Antibody variants against a Paenibacillus KTSC domain-containing protein

The target is a KTSC domain-containing protein from Paenibacillus.

Target sequence: MKSNVLFIASKQIQYVHYDESNLKLVVHYADGKQDAFSSISSSWFEQLMHSDNQYDDVMKLSEGLLNGSLKKRHEHV

Starting antibody Fv, numbered sequentially along each chain: VH: EVQLVQSGAEVKKPGESLKISCKGSGYSFASYFVGWVRQMPGKGLEWMGIIDPSTGFIRYSPSFQGQVTISADKSITTAYLQWSSLKASDTAMYYCARLAKVRLTQSFDLWGQGTLVTVSS VL: DIVMTQTPLSSPVTLGQPASISCRSSQSLGGRRRPDALSWLQQRPGQPPRLLIYEASKRFSGVPDRFSGSGAGTDFTLKISRVEAEDVGVYYCMQTLLTPFTFGGGTKVEIK

A model of the two together, with the target as the first chain:
Amino acid sequence: MKSNVLFIASKQIQYVHYDESNLKLVVHYADGKQDAFSSISSSWFEQLMHSDNQYDDVMKLSEGLLNGSLKKRHEHV
Amino acid sequence: EVQLVQSGAEVKKPGESLKISCKGSGYSFASYFVGWVRQMPGKGLEWMGIIDPSTGFIRYSPSFQGQVTISADKSITTAYLQWSSLKASDTAMYYCARLAKVRLTQSFDLWGQGTLVTVSS
Amino acid sequence: DIVMTQTPLSSPVTLGQPASISCRSSQSLGGRRRPDALSWLQQRPGQPPRLLIYEASKRFSGVPDRFSGSGAGTDFTLKISRVEAEDVGVYYCMQTLLTPFTFGGGTKVEIK
């Protein structure tokens, strides 16, 4: 079972914890809050590691929640 | 002064339990992760895991998952490394070190003096 | 896991002469907007490790300017411009991008 912590180049997001076996991503914010996302592919996580805009890429997951996208919320539960 | 002070050297027998400590002082303890590093005699450094004392979040190295327990008590600014049943192969020097939570300056910038653990029959 | 490969294993150096240590990672440790998550540590005989360089090239507070780091991505170098007797010890590179955090195998610097 592969589970990794990736430290994000951002002041707002400290690190993410990716559980490849369960396709689950937990985002740890600087204020101590957390968001959980499900159905996150390993290819998405690989792209995040090399992204020049890591903060934005993570925030795109949250945009589904803010825009009322039930598909993303159901995937995160 | 800013420091990490570890508990003293230990001489133990196989099968005994052990809990060693790492006390931080002179800085905001909860603002840093605490990591543990093993150095077997004559060998290099091995990362064992980290803990976030403010949230209790722990990440173990796969090599040490299930072999040790990492914990912290932020009220006394102390992190711990613990074995339920020591083996002779646990004989090593153990270091604690802090890791800044500010991503753009993230490094293990402060190290404890080390705790020598000797496990022999 | 990110594998860190360090060379040479041993670097005997004449006092006052330069030393150069190489570290390679199996994956990139940084990018355009991502500082390289690469540190250099020094361990003098009988002492704990201490931080020398972070973000590949930034000297930590109190570290003499004869120590310098360079490189990016997967290839990194630590240089000591003029080796002094107090520089004897083992030097490690370490990545802190992705758990498990990993070290290079170490380079022993000694006076010949």

All structures and outcomes here come from computer predictions of the binding interface, not from measurements.

Q: What happens when heavy Phe33, in CDR-H1, changes to Trp?

A: The variant far outperforms the start in silico and becomes the running best. Both rings lie against target Phe7 and Tyr15. Elsewhere, heavy Lys101 leaves target Gln14 and forms hydrogen bonds to the backbone of target Ile8, Ser10 and Ile13, while heavy Phe57 loses target Tyr15 and light Arg33 loses target Asn53. The gain may reflect both the broader ring and the repositioned lysine.

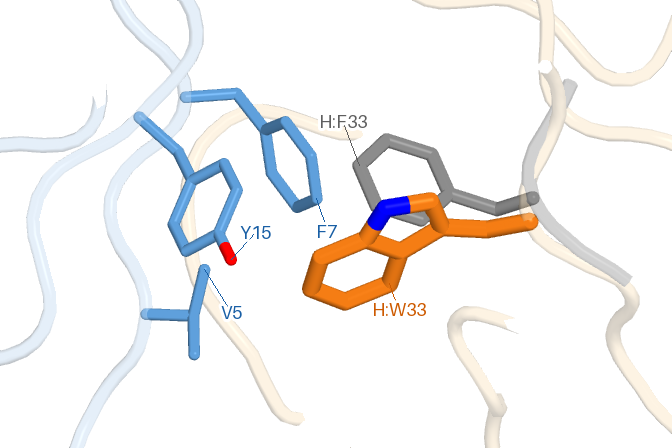
Heavy Phe33 (gray) to Trp (orange), with target Val5, Phe7 and Tyr15 (blue). Each close-up shows one of several predicted models, with close polar atoms joined by dashes; the text counts only contacts that most of the models share.

Q: How does heavy Leu104 to Phe, in CDR-H3, fare?

A: It underperforms the running best. Leucine touches target Ala9 and Lys11, whereas phenylalanine keeps only Lys11, and light Pro35 also loses target Ala9. The rigid ring may fit poorly around this target loop.

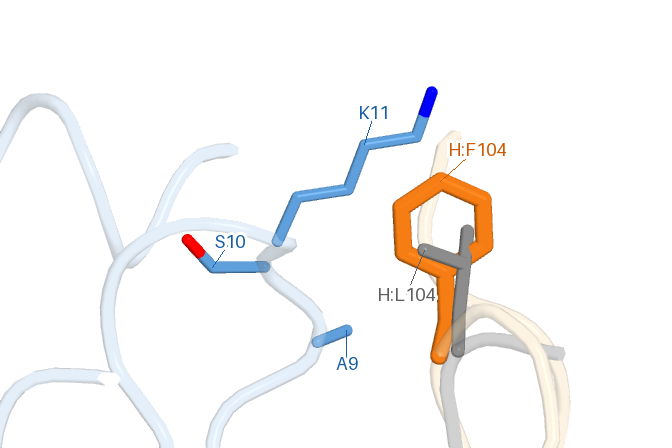
Heavy Leu104 to Phe, with target Ala9, Ser10 and Lys11.

Q: What about light Gly31 to Asp together with light Phe101 to Ala?

A: The pair underperforms badly. Beforehand, Gly31 in CDR-L1 grazes target Asp52, and Phe101 in CDR-L3 rests against target Phe7. The variant cannot be placed reliably on the target. Charge repulsion and lost hydrophobic contact are both plausible causes, but this variant cannot separate them.

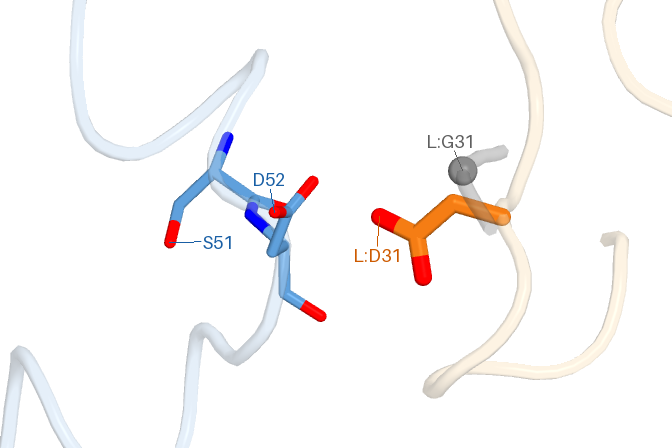
Light Gly31 to Asp, with target Ser51 and Asp52.

Q: How do light Ser28 to Asn and light Leu98 to Lys do together?

A: They fall far below the running best in silico. Position 28, in CDR-L1, makes no consistent contact either way. Leu98, in CDR-L3, nestles against target Asn4, Leu6, Phe45 and Met49, of which lysine retains only Leu6. A charge on this largely hydrophobic patch is the likelier cause, though neither mutation is tested alone.

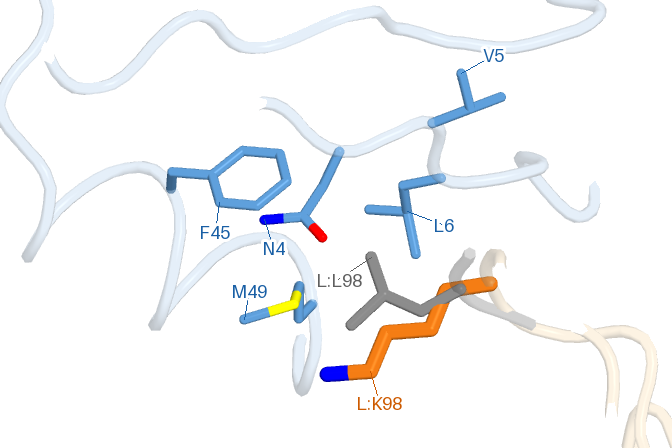
Light Leu98 to Lys, with target Asn4, Leu6, Phe45 and Met49.

Q: What does light Phe101 to Leu do?

A: It outperforms the running best by a wide margin and is carried forward. Both side chains meet target Phe7, so the contacts alone do not explain the gain. Perhaps the smaller, more flexible leucine fits that ring more comfortably while staying hydrophobic.

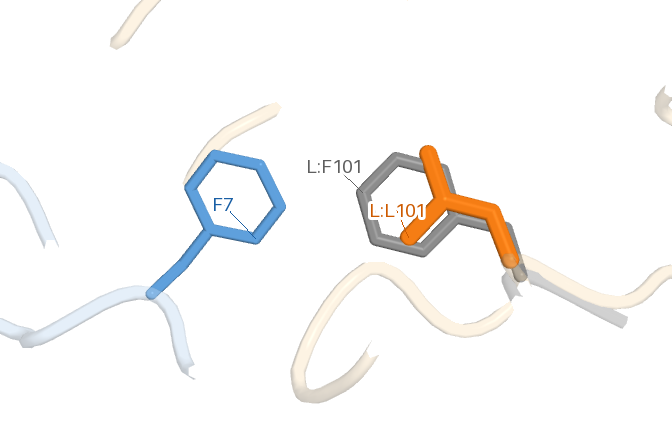
Light Phe101 to Leu, with target Phe7.

Q: What follows from heavy Gln106 to Phe, in CDR-H3?

A: Performance is about level, and glutamine stays. The ring keeps the contact with target Phe7 and adds target Gln14, to which heavy Lys101 now hydrogen bonds. However, heavy Trp33 trades target Phe7 for Val5, so gains and losses may cancel.

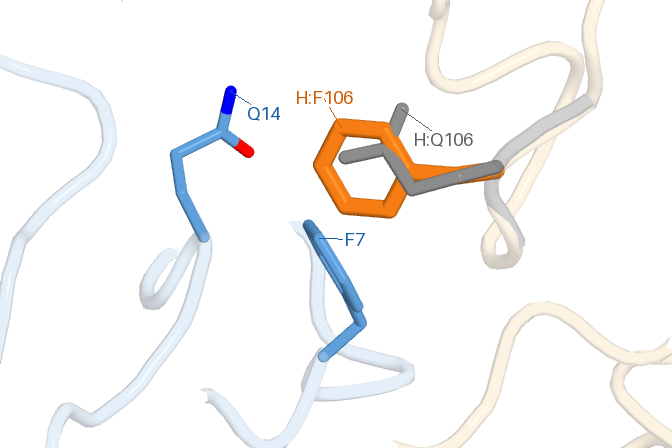
Heavy Gln106 to Phe, with target Phe7 and Gln14.

Q: What if heavy Arg59 to Asn is combined with light Leu101 to Arg?

A: This variant greatly underperforms. In CDR-H2, Asn59 still reaches target Ser3 and Val5, though its hydrogen bond moves from the serine's backbone to its side chain. Light Arg101 only brushes target Phe7, where leucine sits closely, and heavy Lys101 loses its backbone hydrogen bonds. New contacts from CDR-L1 to target His50 and Asp52 apparently do not compensate.

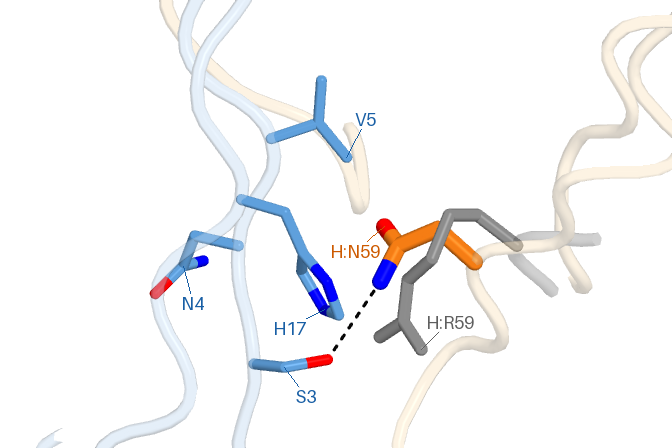
Heavy Arg59 to Asn, with target Ser3, Asn4 and Val5.

Q: How does heavy Lys101 to Val, in CDR-H3, compare?

A: It underperforms by a large margin in silico. Lysine's long side chain donates hydrogen bonds to the backbone of target Ile8, Ser10 and Ile13. Short, nonpolar valine cannot do so and makes no lasting contact, which probably explains the drop. Heavy Arg59 also loses its bond to the backbone of target Ser3.

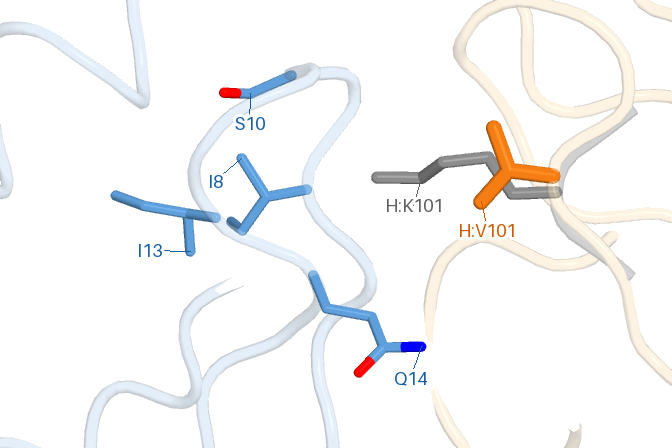
Heavy Lys101 to Val, with target Ile8, Ser10 and Ile13.

Q: What does light Leu101 to Arg do by itself?

A: The result is far worse than the running best. Leucine sits against target Phe7, but with arginine the prediction finds no dependable binding arrangement. This site seems to reject a long, charged side chain, which could also account for the earlier result with heavy Asn59.

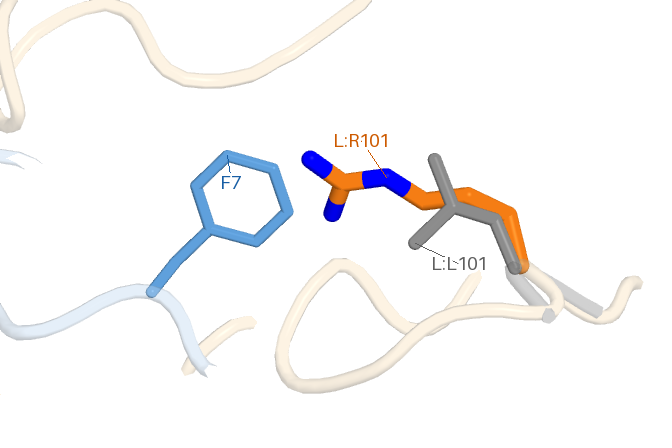
Light Leu101 to Arg, with target Phe7.

Q: What comes of heavy Phe57 to Leu plus light Leu98 to Ile?

A: Together they outperform the running best, and both are kept. In CDR-H2, Leu57 retains target His17 and exchanges target Val5 for Tyr15. Light Ile98 covers the same patch as leucine. Meanwhile, heavy Trp33 gains target Val5, heavy Ile50 meets target Phe7, and heavy Asp52 hydrogen bonds to target Tyr15. The heavy chain may be settling closer, but neither mutation can take sole credit.

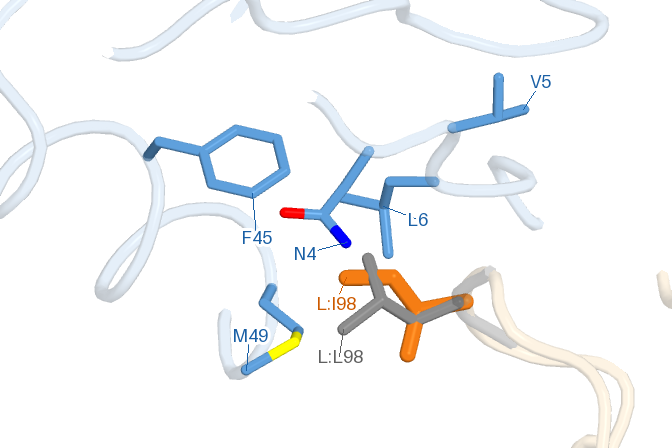
Light Leu98 to Ile, with target Asn4, Leu6, Phe45 and Met49.

Q: Where does heavy Leu104 to Ser land?

A: It underperforms in silico. Leucine now lies against target Ala9 and Ser10, which serine hardly reaches. Light Arg34 gains target His50, but light Pro35 loses target Ala9, as it does with phenylalanine here. A medium-sized hydrophobic side chain seems best at keeping that alanine covered.

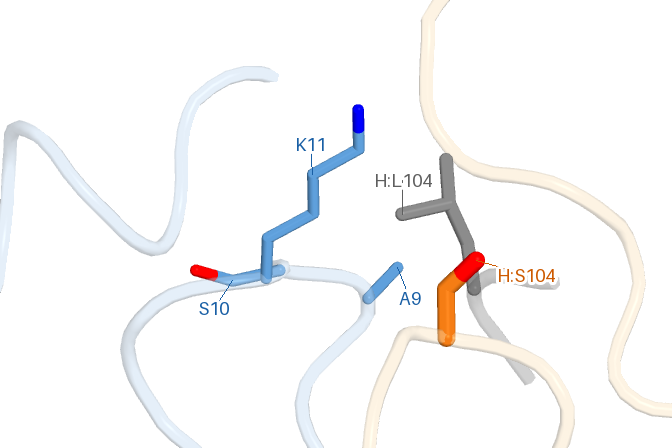
Heavy Leu104 to Ser, with target Ala9, Ser10 and Lys11.

Q: What is the effect of heavy Lys101 to Trp?

A: The running best outperforms this variant. Tryptophan spreads across target Ser10, Lys11, Ile13, Gln14 and Ala30 but gives up lysine's hydrogen bonds, and heavy Leu104 loses target Ala9. The added surface may partly replace those bonds, which would explain a milder loss than with valine.

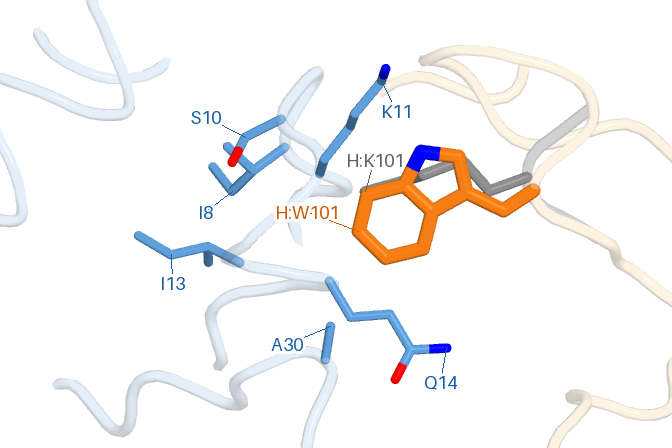
Heavy Lys101 to Trp, with target Ser10, Lys11, Ile13, Gln14 and Ala30.

Q: How about light Arg32 to Lys with light Ile98 to Val?

A: The pair roughly ties and is not adopted. Position 32, in CDR-L1, bonds to target Asp52 through its own backbone, and lysine preserves this. Valine holds target Leu6 and Met49 but lets go of Asn4 and Phe45, and light Thr99 loses its bond to target Asn4. Partial hydrophobic coverage may be enough here.

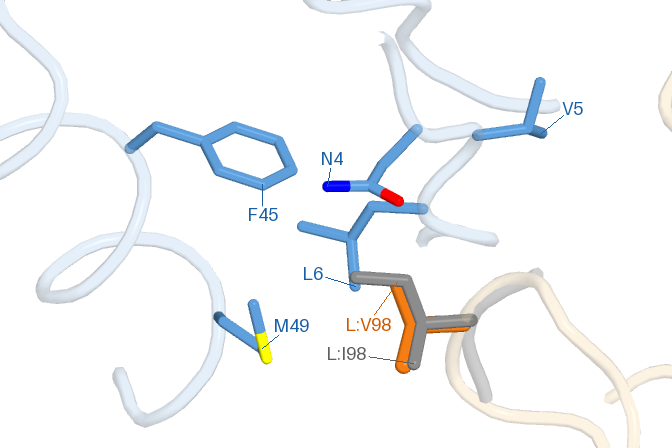
Light Ile98 to Val, with target Asn4, Leu6, Phe45 and Met49.

Q: What happens with heavy Thr55 to Leu, in CDR-H2?

A: Little changes in silico, so threonine remains. Either residue touches target His76, suggesting that this contact needs neither the hydroxyl nor extra bulk.

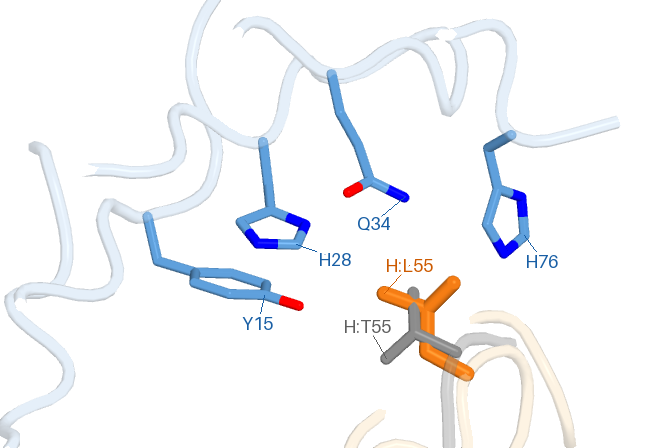
Heavy Thr55 to Leu, with target Tyr15, His28 and His76.

Q: And heavy Leu57 to Val?

A: It performs on a par with the running best, which keeps leucine. The shorter valine only skims target Tyr15 and His17, where leucine makes firm contact. Heavy Thr55 may compensate by hydrogen bonding to target Tyr15 and touching target His28.

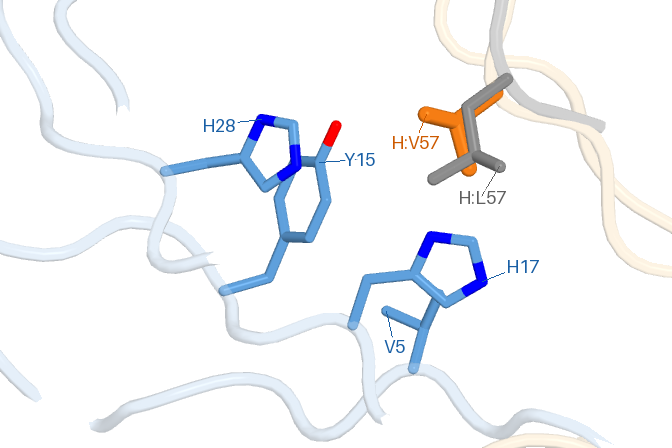
Heavy Leu57 to Val, with target Val5, Tyr15, His17 and His28.

Q: How does heavy Lys101 to Gln fare?

A: The two are about even, and lysine stays. Glutamine keeps the hydrogen bond to the backbone of target Ser10 but not those to Ile8 and Ile13. Taken with valine and tryptophan, this suggests that a flexible donor reaching the loop matters more than positive charge.

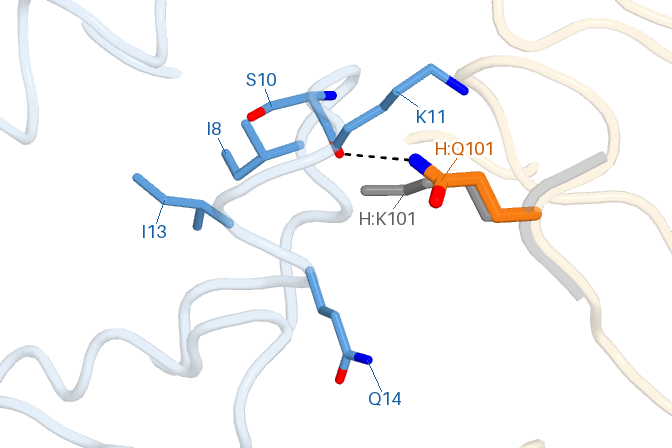
Heavy Lys101 to Gln, with target Ile8, Ser10 and Ile13.

Q: What does light Arg32 to Asn do?

A: It roughly matches the running best in silico and is not carried forward. The hydrogen bond to target Asp52 persists, presumably because it uses the antibody's backbone and depends little on the side chain.

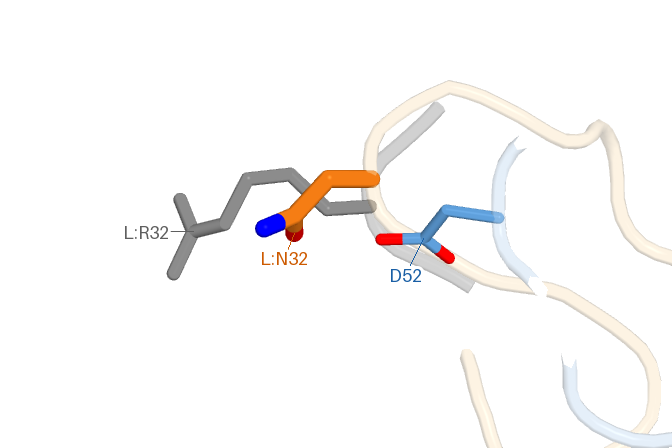
Light Arg32 to Asn, with target Asp52.

The best design overall carries heavy Phe33 to Trp, heavy Phe57 to Leu, light Leu98 to Ile and light Phe101 to Leu. It far outperforms the start in silico, and its interface is predicted with confidence.

Final sequence: VH: EVQLVQSGAEVKKPGESLKISCKGSGYSFASYWVGWVRQMPGKGLEWMGIIDPSTGLIRYSPSFQGQVTISADKSITTAYLQWSSLKASDTAMYYCARLAKVRLTQSFDLWGQGTLVTVSS VL: DIVMTQTPLSSPVTLGQPASISCRSSQSLGGRRRPDALSWLQQRPGQPPRLLIYEASKRFSGVPDRFSGSGAGTDFTLKISRVEAEDVGVYYCMQTLITPLTFGGGTKVEIK

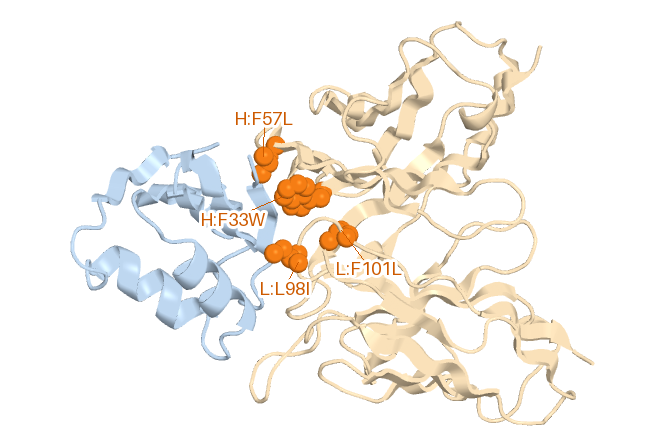
The final complex, with the target pale blue, the antibody pale orange and the side chains that differ from the start as orange spheres.

The predictions favor a binder that surrounds target Phe7 with uncharged, mostly hydrophobic side chains. Tryptophan at heavy 33 and leucine at light 101 give the clearest gains, alongside contacts from heavy Ile50, Leu99 and Gln106. Light Leu97 and Thr99 hold the same target strand through backbone hydrogen bonds.

At the adjoining target loop, they favor a long, flexible hydrogen bond donor at heavy 101, either lysine or glutamine, and leucine at heavy 104. Light 98 suits an aliphatic side chain facing target Leu6 and Met49. Heavy 57 accepts leucine or valine, while heavy 55 and light 32 tolerate the replacements tried.

The predictions argue against arginine at light 101, valine or tryptophan at heavy 101, and phenylalanine or serine at heavy 104. Lysine at light 98, aspartate at light 31 and alanine at light 101 also look risky, although each appears only alongside another mutation.